Researcher: The target is an HTH deoR-type domain-containing protein from an unclassified Marinomonas.

Target sequence: MKQTDNGIKKRALIATNERRQKILFLVEIEGEVSSHQLSQRFKISEKAIVRDLTTLEEANLLRQTSDGARCRE

Starting nanobody sequence: QVQLVESGGGLVQPGGSLRLSCAASGSIFSKNVMGWYRQAPGKQRELVAHILRRGIGFYADSVKGRFTISRDNAKNTVYLQMNSLKPEDTAVYYCNEILVSFDGPTLSLRPREDSWGQGTQVTVSS

Predicted starting complex, target first:
């Protein structure tokens, strides 16, 4: 798979989504965040948060945990 | 406190390239968000790019695709590779730590006001 070009474009699209960028900042600063806390902070459902986390994990920008996300090493 | 020394600036023709370096010493550099700012004569200092601890970079629209921010945490150094330089890129370039905070859903990115270095001059002229 032409991993580099497709992966770069995918990261760029995710980086322009403001909520997903803020989630990346939170994970980077705090190391780990919960879906519940993110749901309360952004005032959206946990299901929507989990969708954001799944999208970010597919782009290799974080790692999902059982109840949230943590930064990748 | 963090001590910051910018270098790598100079005079270059339009279309040219420069690589800026920012050497940092002092406290916890490797855990911080770092950024490059620039200030042209008569204008306010503006954020050009910033980079998270593990290397994810973000860019102002005016430089996206031409500039690349990177960091070497082992050397406490941040870089800005500037390609396809234009006259409007002429400015003094500064690096700084970026203080990140959230007020509810609102993200605030603010430079550390007490740590500005002298900057490095970039001049793009034919």
């Amino acid at each position: 798979m032409k991993q580099t070009d497709n992966g770069i474009k995918k990261r760029a699209l995710i980086a322009t989504n403001e909520r997903r960028q803020k989630i990346l900042f939170l994970v980077e600063i705090e190391g780990e965040v919960s879906s519940h806390q993110l749901s309360q902070r952004f005032k959206i459902s946990e299901k929507a948060i989990v969708r954001d986390l799944t999208t970010l994990e597919e782009a290799n920008l974080l790692r999902q945990t059982s109840d949230g996300a943590r930064c990748r090493e | 406190q963090v001590q910051l020394v910018e270098s790598g600036g100079g005079l270059v023709q339009p279309g040219g390239s420069l690589r800026l370096s920012c050497a940092a010493s002092g406290s916890i550099f490797s855990k911080n968000v770092m950024g490059w700012y620039r200030q042209a004569p008569g204008k306010q200092r503006e954020l050009v790019a910033h980079i998270l601890r593990r290397g994810i970079g973000f860019y102002a629209d005016s430089v996206k695709g031409r500039f690349t921010i990177s960091r070497d945490n082992a050397k406490n150094t941040v870089y800005l590779q500037m390609n396809s330089l234009k006259p409007e890129d002429t400015a003094v370039y500064y690096c700084n730590e970026i203080l990140v905070s959230f007020d509810g859903p609102t993200l605030s990115l603010r430079p550390r006001e007490d740590s500005w270095g002298q900057g490095t001059q970039v001049t793009v002229s034919s």

Modeller: All structures and binding changes discussed here are a computational model's predictions, not experimental observations.

Researcher: With residues numbered sequentially along each chain, the first variant puts R53S and R54W into the binder's CDR2. What happens?

Modeller: The arginines have no assignable contacts, because the starting design cannot be placed reliably on the target. The pair is predicted to be strongly beneficial and becomes the running best. S53 hydrogen-bonds to target E28 through backbone and side chain. W54 lies against target L24, V27, E28, C71 and R72 and hydrogen-bonds to the backbone of L61. The indole probably suits this partly hydrophobic patch by combining a broad face with a hydrogen-bond donor, though either substitution could drive the gain.

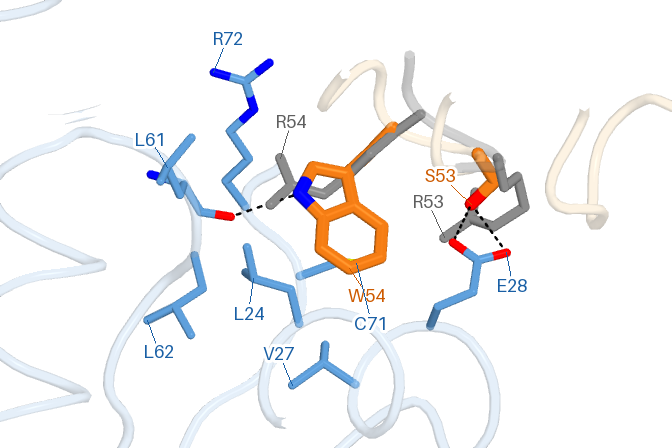
R53S and R54W, with old side chains in gray and new ones in orange, beside target L24, V27, E28, L61, C71 and R72 in blue. Only one of the repeated predictions is pictured each time, with dashes for its possible hydrogen bonds; only those that persist from model to model count as bonds in the text.

Researcher: What about L52K with W54Y?

Modeller: Binder L52 touches target L24 and F25, while W54 covers the patch around target V27 and C71. This variant is expected to reduce affinity sharply, and it has no dependable binding position. Lysine may bring a charge against hydrophobic side chains, and tyrosine may not reproduce the indole's fit.

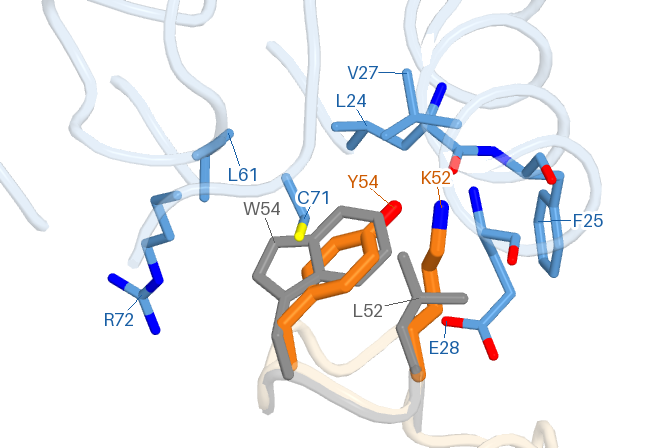
L52K and W54Y laid onto the earlier design's pose, near target L24, F25, V27 and C71.

Researcher: In CDR3, how do P105Y and L109R fare?

Modeller: Binder P105 rests against target F42 and hydrogen-bonds through its backbone to target K22, and L109 touches target F25. The pair is predicted to be highly deleterious, leaving the complex uncertain. Arginine is plausibly a poor replacement for leucine's hydrophobic contact, but the bulky tyrosine could contribute.

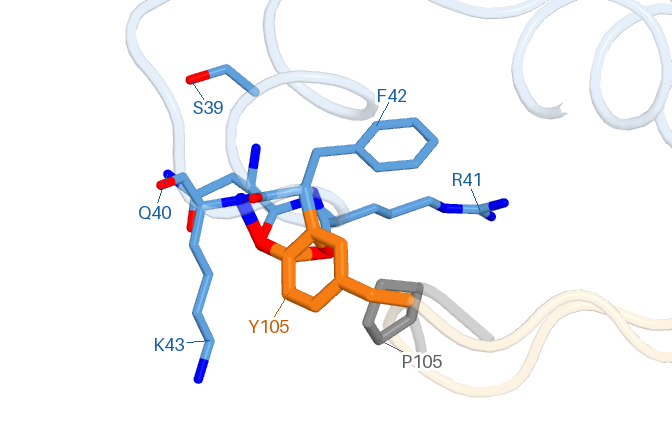
P105Y with target Q40, R41, F42 and K43.

Researcher: And L52M with S53P?

Modeller: Binder L52 meets target L24 and F25, and S53 hydrogen-bonds to target E28. Affinity is expected to be greatly reduced, and no trustworthy arrangement emerges. Proline has neither a backbone NH nor a hydroxyl, so it probably cannot hold E28 as serine does. Methionine's share is unknown.

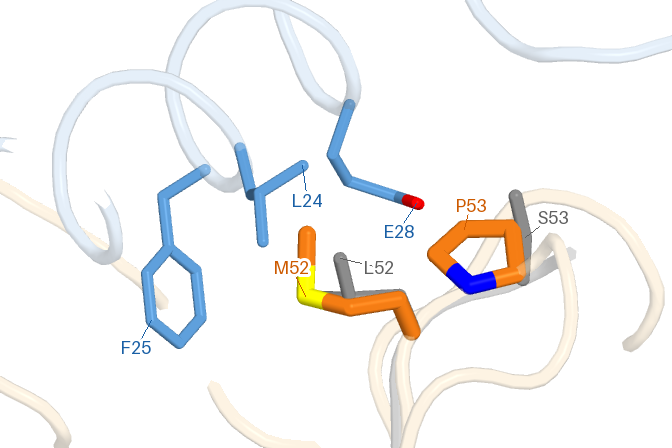
L52M and S53P superimposed on the earlier design's pose, with target L24, F25 and E28.

Researcher: What do P105E and T106E do?

Modeller: Binder P105 contacts target K22 and F42, whereas T106 only grazes K22. The pair is predicted to be neutral and is not carried forward. E105 keeps the backbone hydrogen bond to K22 and the contact with F42, while E106 has no lasting partner. A bond made by the backbone may explain why position 105 can accept such a different side chain.

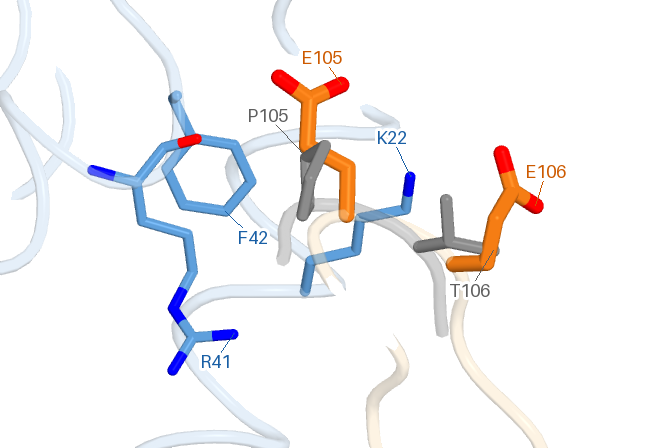
P105E and T106E near target K22, R41 and F42.

Researcher: How about L109I alone?

Modeller: Binder L109 sits against target F25. The substitution is predicted to be severely deleterious, and the binder can no longer be placed with confidence. Isoleucine is similarly hydrophobic but branches closer to the backbone, which suggests that shape matters at this position.

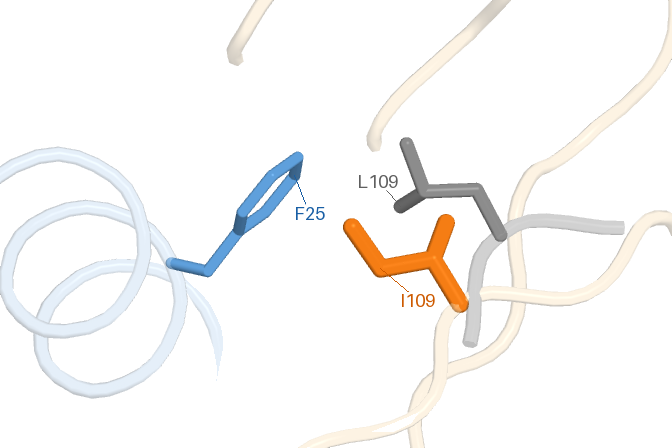
L109I beside target F25.

Researcher: What is the prediction for V33H, in CDR1?

Modeller: Binder V33 contacts target F25 and E28. Histidine is expected to reduce affinity by a large margin, with no reliable complex to inspect. Its larger, more polar ring may not fit where valine lies against the target helix.

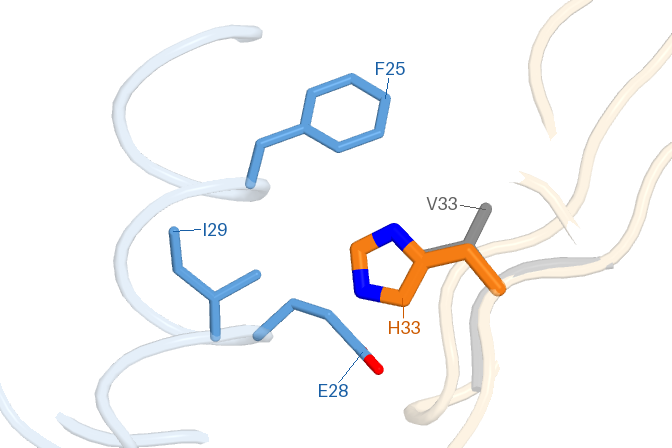
V33H laid onto the earlier design's pose, with target F25, E28 and I29.

Researcher: And L52F alone?

Modeller: Binder L52 lies against target L24 and F25. Phenylalanine is expected to enhance affinity greatly, so it joins S53 and W54 in the running best. F52 keeps those contacts and also reaches target E28, while binder F58 gains a contact with target L61. The aromatic ring probably fills the space along the helix more fully and may help seat the rest of CDR2.

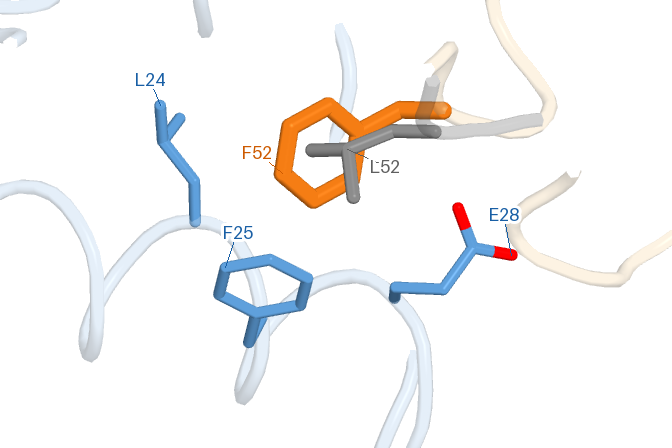
L52F with target L24, F25 and E28.

Researcher: From that design, what follows from F52L with W54R?

Modeller: Binder F52 touches target L24, F25 and E28. W54 meets target V27, E28, C71 and R72 and bonds to the L61 backbone. These reversions are predicted to be strongly deleterious. L52 retains F25 and E28, and R54 only C71. Binder V33 also loses target E28, and binder F58 loses target I14 and L61. Poorer packing is the likely cause, and undoing L52F could account for much of it.

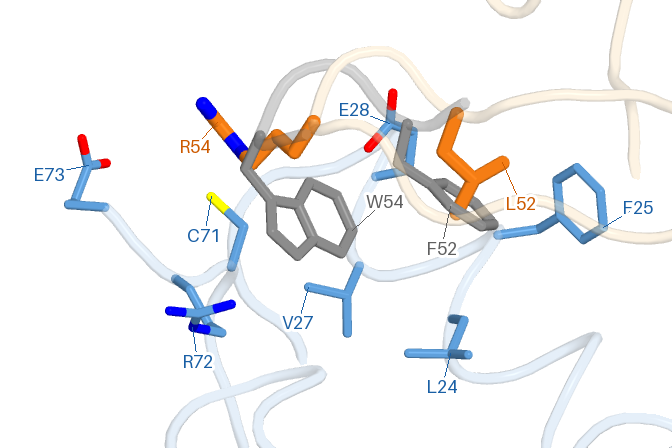
F52L and W54R among target L24, F25, V27, E28, C71 and R72.

Researcher: How does H50N with L109F compare?

Modeller: Binder H50, in CDR2, and L109, in CDR3, both lean on target F25. The variant is expected to reduce affinity steeply, and its position on the target is unresolved. Shrinking one neighbour of F25 while enlarging another may spoil the fit around that ring, though the effects cannot be separated.

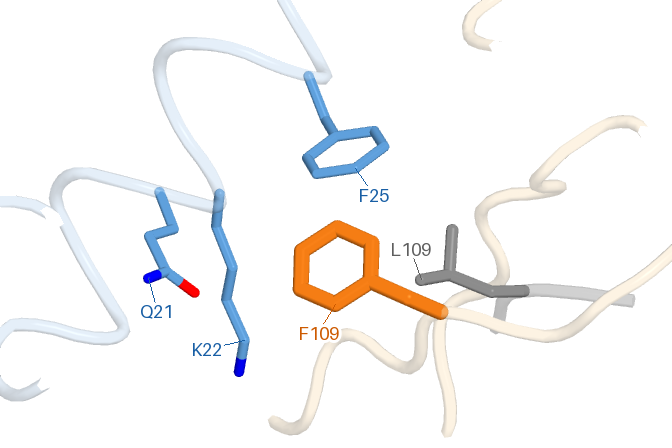
L109F near target Q21, K22 and F25.

Researcher: What about S53N and I56V in CDR2?

Modeller: Binder S53 hydrogen-bonds to target E28, and I56 touches target L61. Together the substitutions are predicted to be highly deleterious, and they give no credible binding geometry. Asparagine may be too long to bond as serine does, and valine may fall short of L61.

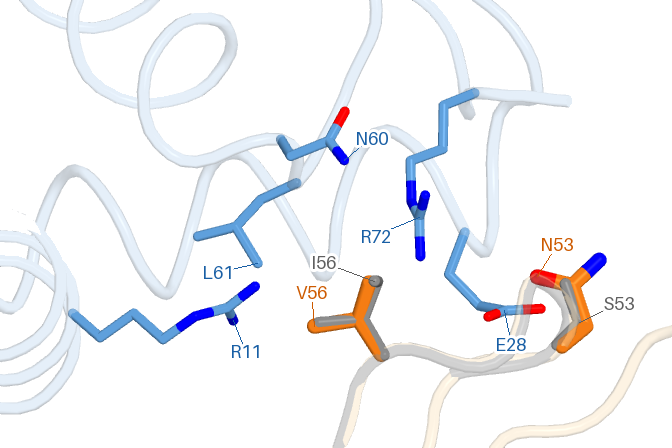
S53N and I56V overlaid on the earlier design's pose, with target E28, N60 and L61.

Researcher: And D103R with P105D in CDR3?

Modeller: Binder D103 has no persistent target contact, while P105 touches target F42 and bonds through its backbone to target K22. The pair is predicted to be beneficial, and both substitutions enter the running best. R103 still lacks a steady partner and D105 makes the same contacts as proline, so the contacts do not explain the gain. Aspartate might complement the positive charge of target K22 and R41, but glutamate here, paired with T106E, brings no predicted benefit.

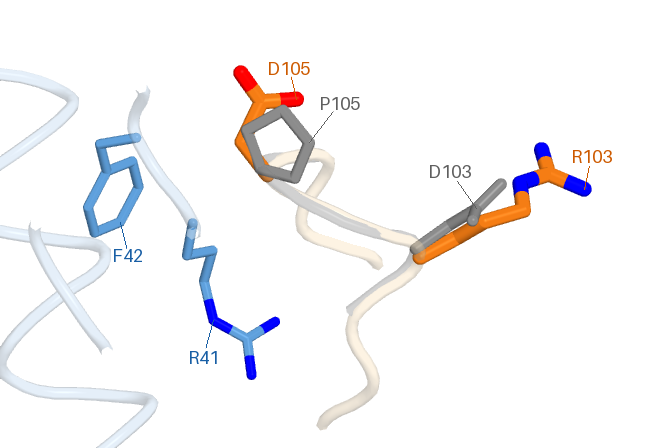
D103R and P105D with target R41 and F42.

Researcher: What happens with F52D and L107N?

Modeller: Binder F52 covers target L24, F25 and E28, and L107, in CDR3, touches target K22 and F25. A large reduction in affinity is expected, with no well-defined complex. Both substitutions put polar groups where hydrophobic ones meet F25, and aspartate may also repel E28.

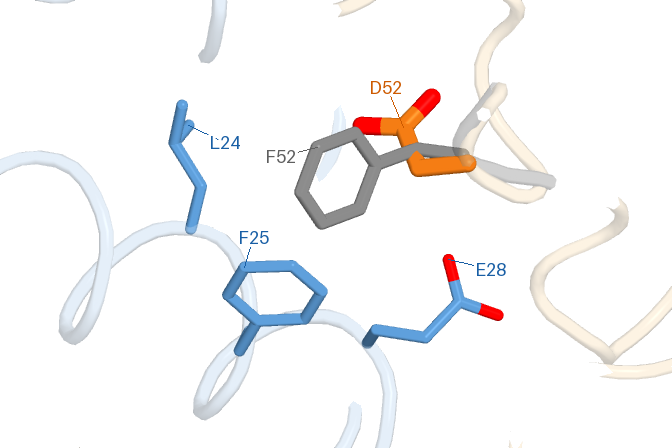
F52D laid onto the earlier design's pose, beside target L24, F25 and E28.

Researcher: How do V33I and F52M fare?

Modeller: Binder V33 and F52 both touch target F25 and E28, and F52 also meets target L24. The prediction is strongly deleterious. I33 keeps valine's contacts, but M52 misses E28. Binder W54 loses target V27 and its bond to the L61 backbone, and binder F58 loses target Q21. Extra bulk at 33 or the missing ring at 52 may shift CDR2 enough to disturb these neighbours.

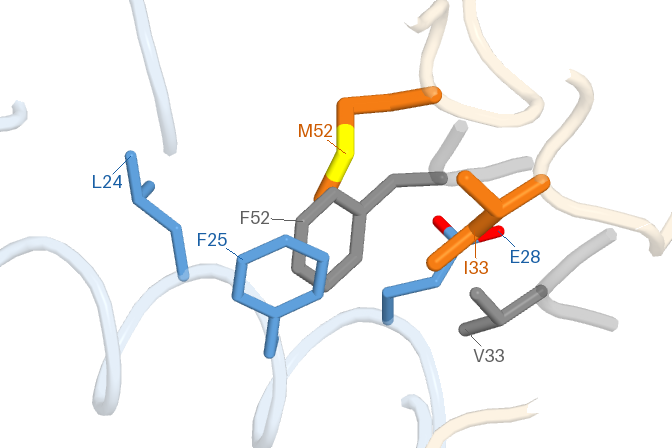
V33I and F52M with target L24, F25 and E28.

Researcher: What about W54I with L107A?

Modeller: Binder W54 spans target V27, E28, C71 and R72 and bonds to the L61 backbone, while L107 contacts target K22 and F25. The pair is expected to reduce affinity drastically, and the binder's placement becomes uncertain. Both side chains shrink and isoleucine cannot donate the indole's hydrogen bond, so CDR2 and CDR3 may each lose support.

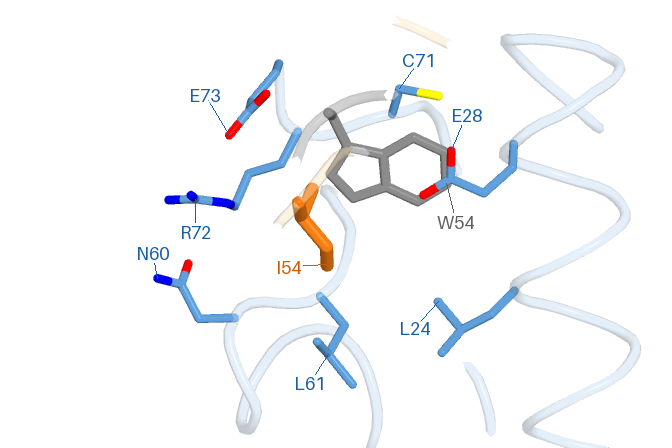
W54I near target L24, E28, L61, C71 and R72.

Researcher: And F52L with W54R, now that the running best carries R103 and D105?

Modeller: Binder F52 still lies on target L24, F25 and E28, with W54 on the patch around target V27, C71 and R72. Here too the pair is predicted to be highly deleterious. L52 keeps phenylalanine's partners, and R54 forms a salt bridge with E28, bonds to the target L61 backbone and touches C71. However, R54 misses V27 and R72, and binder F58 loses L61. The salt bridge apparently cannot make up for the lost aromatic packing.

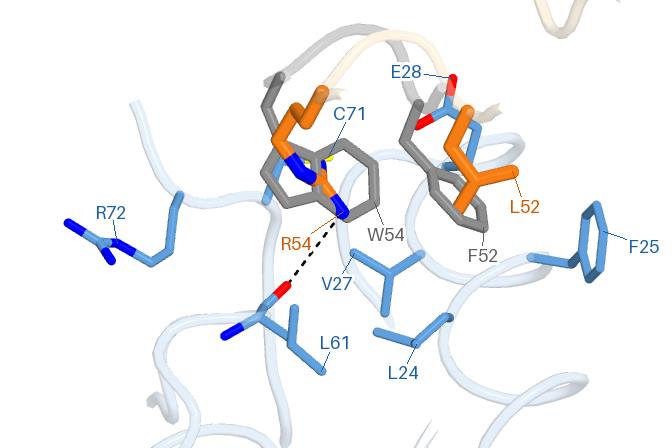
F52L and W54R with target L24, F25, V27, E28, L61, C71 and R72.

Researcher: What do N32K and W54I do?

Modeller: Binder N32, in CDR1, hydrogen-bonds through its backbone to target E28, and W54 contacts target V27, E28, C71, R72 and the L61 backbone. This variant is expected to reduce affinity. K32 merely brushes E28, I54 touches L61 and R72 without the hydrogen bond, and binder F58 loses L61. Lost hydrogen bonding and a smaller side chain at 54 are both plausible causes.

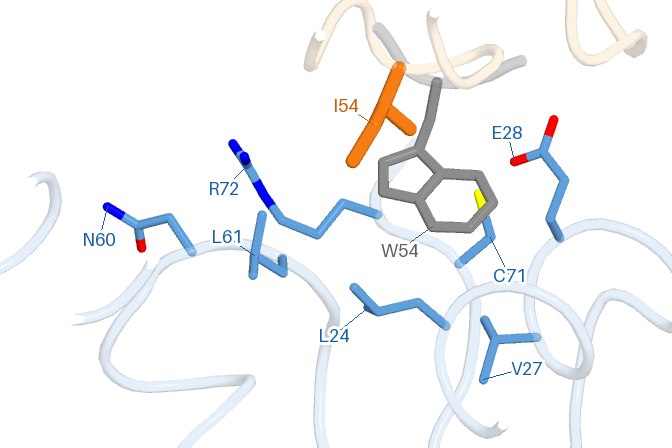
W54I beside target V27, E28, L61, C71 and R72.

Researcher: How about F52I with S53N?

Modeller: Binder F52 rests on target L24, F25 and E28, and S53 hydrogen-bonds to that same glutamate. The combination is predicted to be severely deleterious and yields no convincing complex. Isoleucine may cover the helix less well than the ring, and asparagine may disrupt the bonding to E28, although S53N never appears alone.

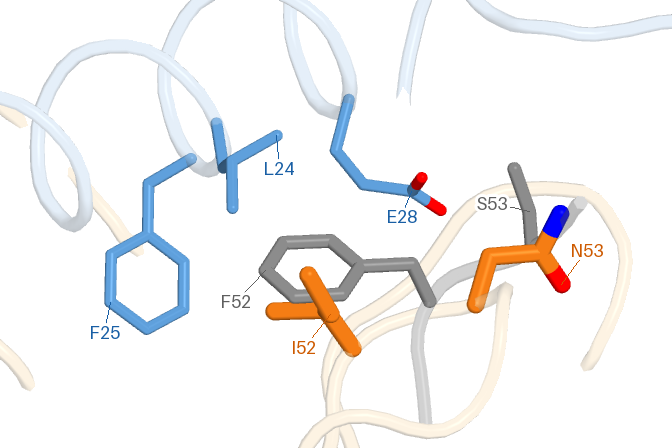
F52I and S53N near target L24, F25 and E28.

Researcher: And W54R with F58L?

Modeller: Binder W54 occupies the patch around target V27, C71 and R72, while F58, also in CDR2, touches target A15, Q21, L24 and L61. Affinity is expected to be much reduced, and new contacts cannot be assigned reliably. Removing both aromatic side chains probably leaves this surface poorly covered, but their separate roles are unresolved.

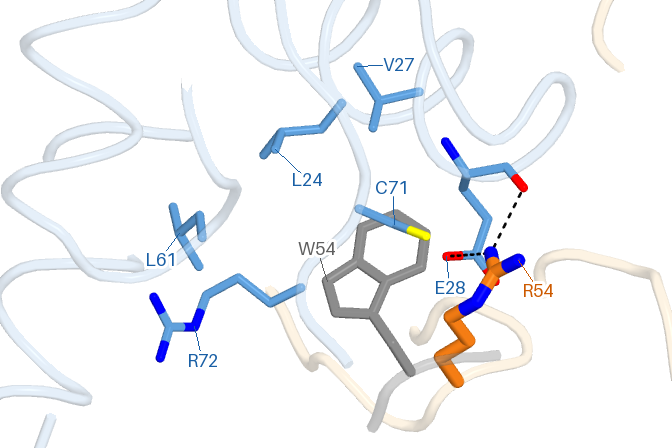
W54R with target L24, V27, E28, L61, C71 and R72.

Researcher: Which design is best overall?

Modeller: It carries L52F, R53S, R54W, D103R and P105D, which together are expected to enhance affinity greatly over the start, and its interface is predicted with confidence.

Final sequence: QVQLVESGGGLVQPGGSLRLSCAASGSIFSKNVMGWYRQAPGKQRELVAHIFSWGIGFYADSVKGRFTISRDNAKNTVYLQMNSLKPEDTAVYYCNEILVSFRGDTLSLRPREDSWGQGTQVTVSS

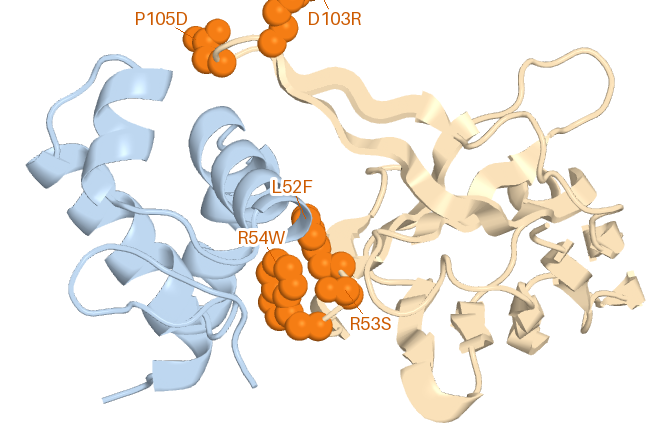
The whole final complex, with the target in pale blue, the binder in pale orange and side chains that differ from the start as orange spheres.

Researcher: What does this target want from a binder?

Modeller: The predictions favor close, mostly hydrophobic packing around target F25, supplied by binder V33, H50, F52, V100, F102, L107 and L109. They also favor hydrogen bonds to target E28, from a small serine at binder position 53 and the backbone of N32. In CDR2 the preferred side chains are phenylalanine at 52, whose benefit is seen in isolation, and tryptophan at 54, which covers the patch by target V27, C71 and R72 and bonds to the L61 backbone. Binder I56 and F58 extend the packing over target L24 and L61. Support for S53, W54, I56 and F58 comes only from paired substitutions.

In CDR3, the backbones of G104 and D105 bond to target R41 and K22 respectively, and binder positions 103, 105 and 106 accept charged side chains, with R103 and D105 favored as a pair. The predictions argue against putting charge or added polarity around target F25, replacing the CDR2 aromatics, or exchanging S53 for proline or asparagine. They also favor keeping valine at 33 and leucine at 109, where even leucine's isomer is expected to cost a great deal of affinity.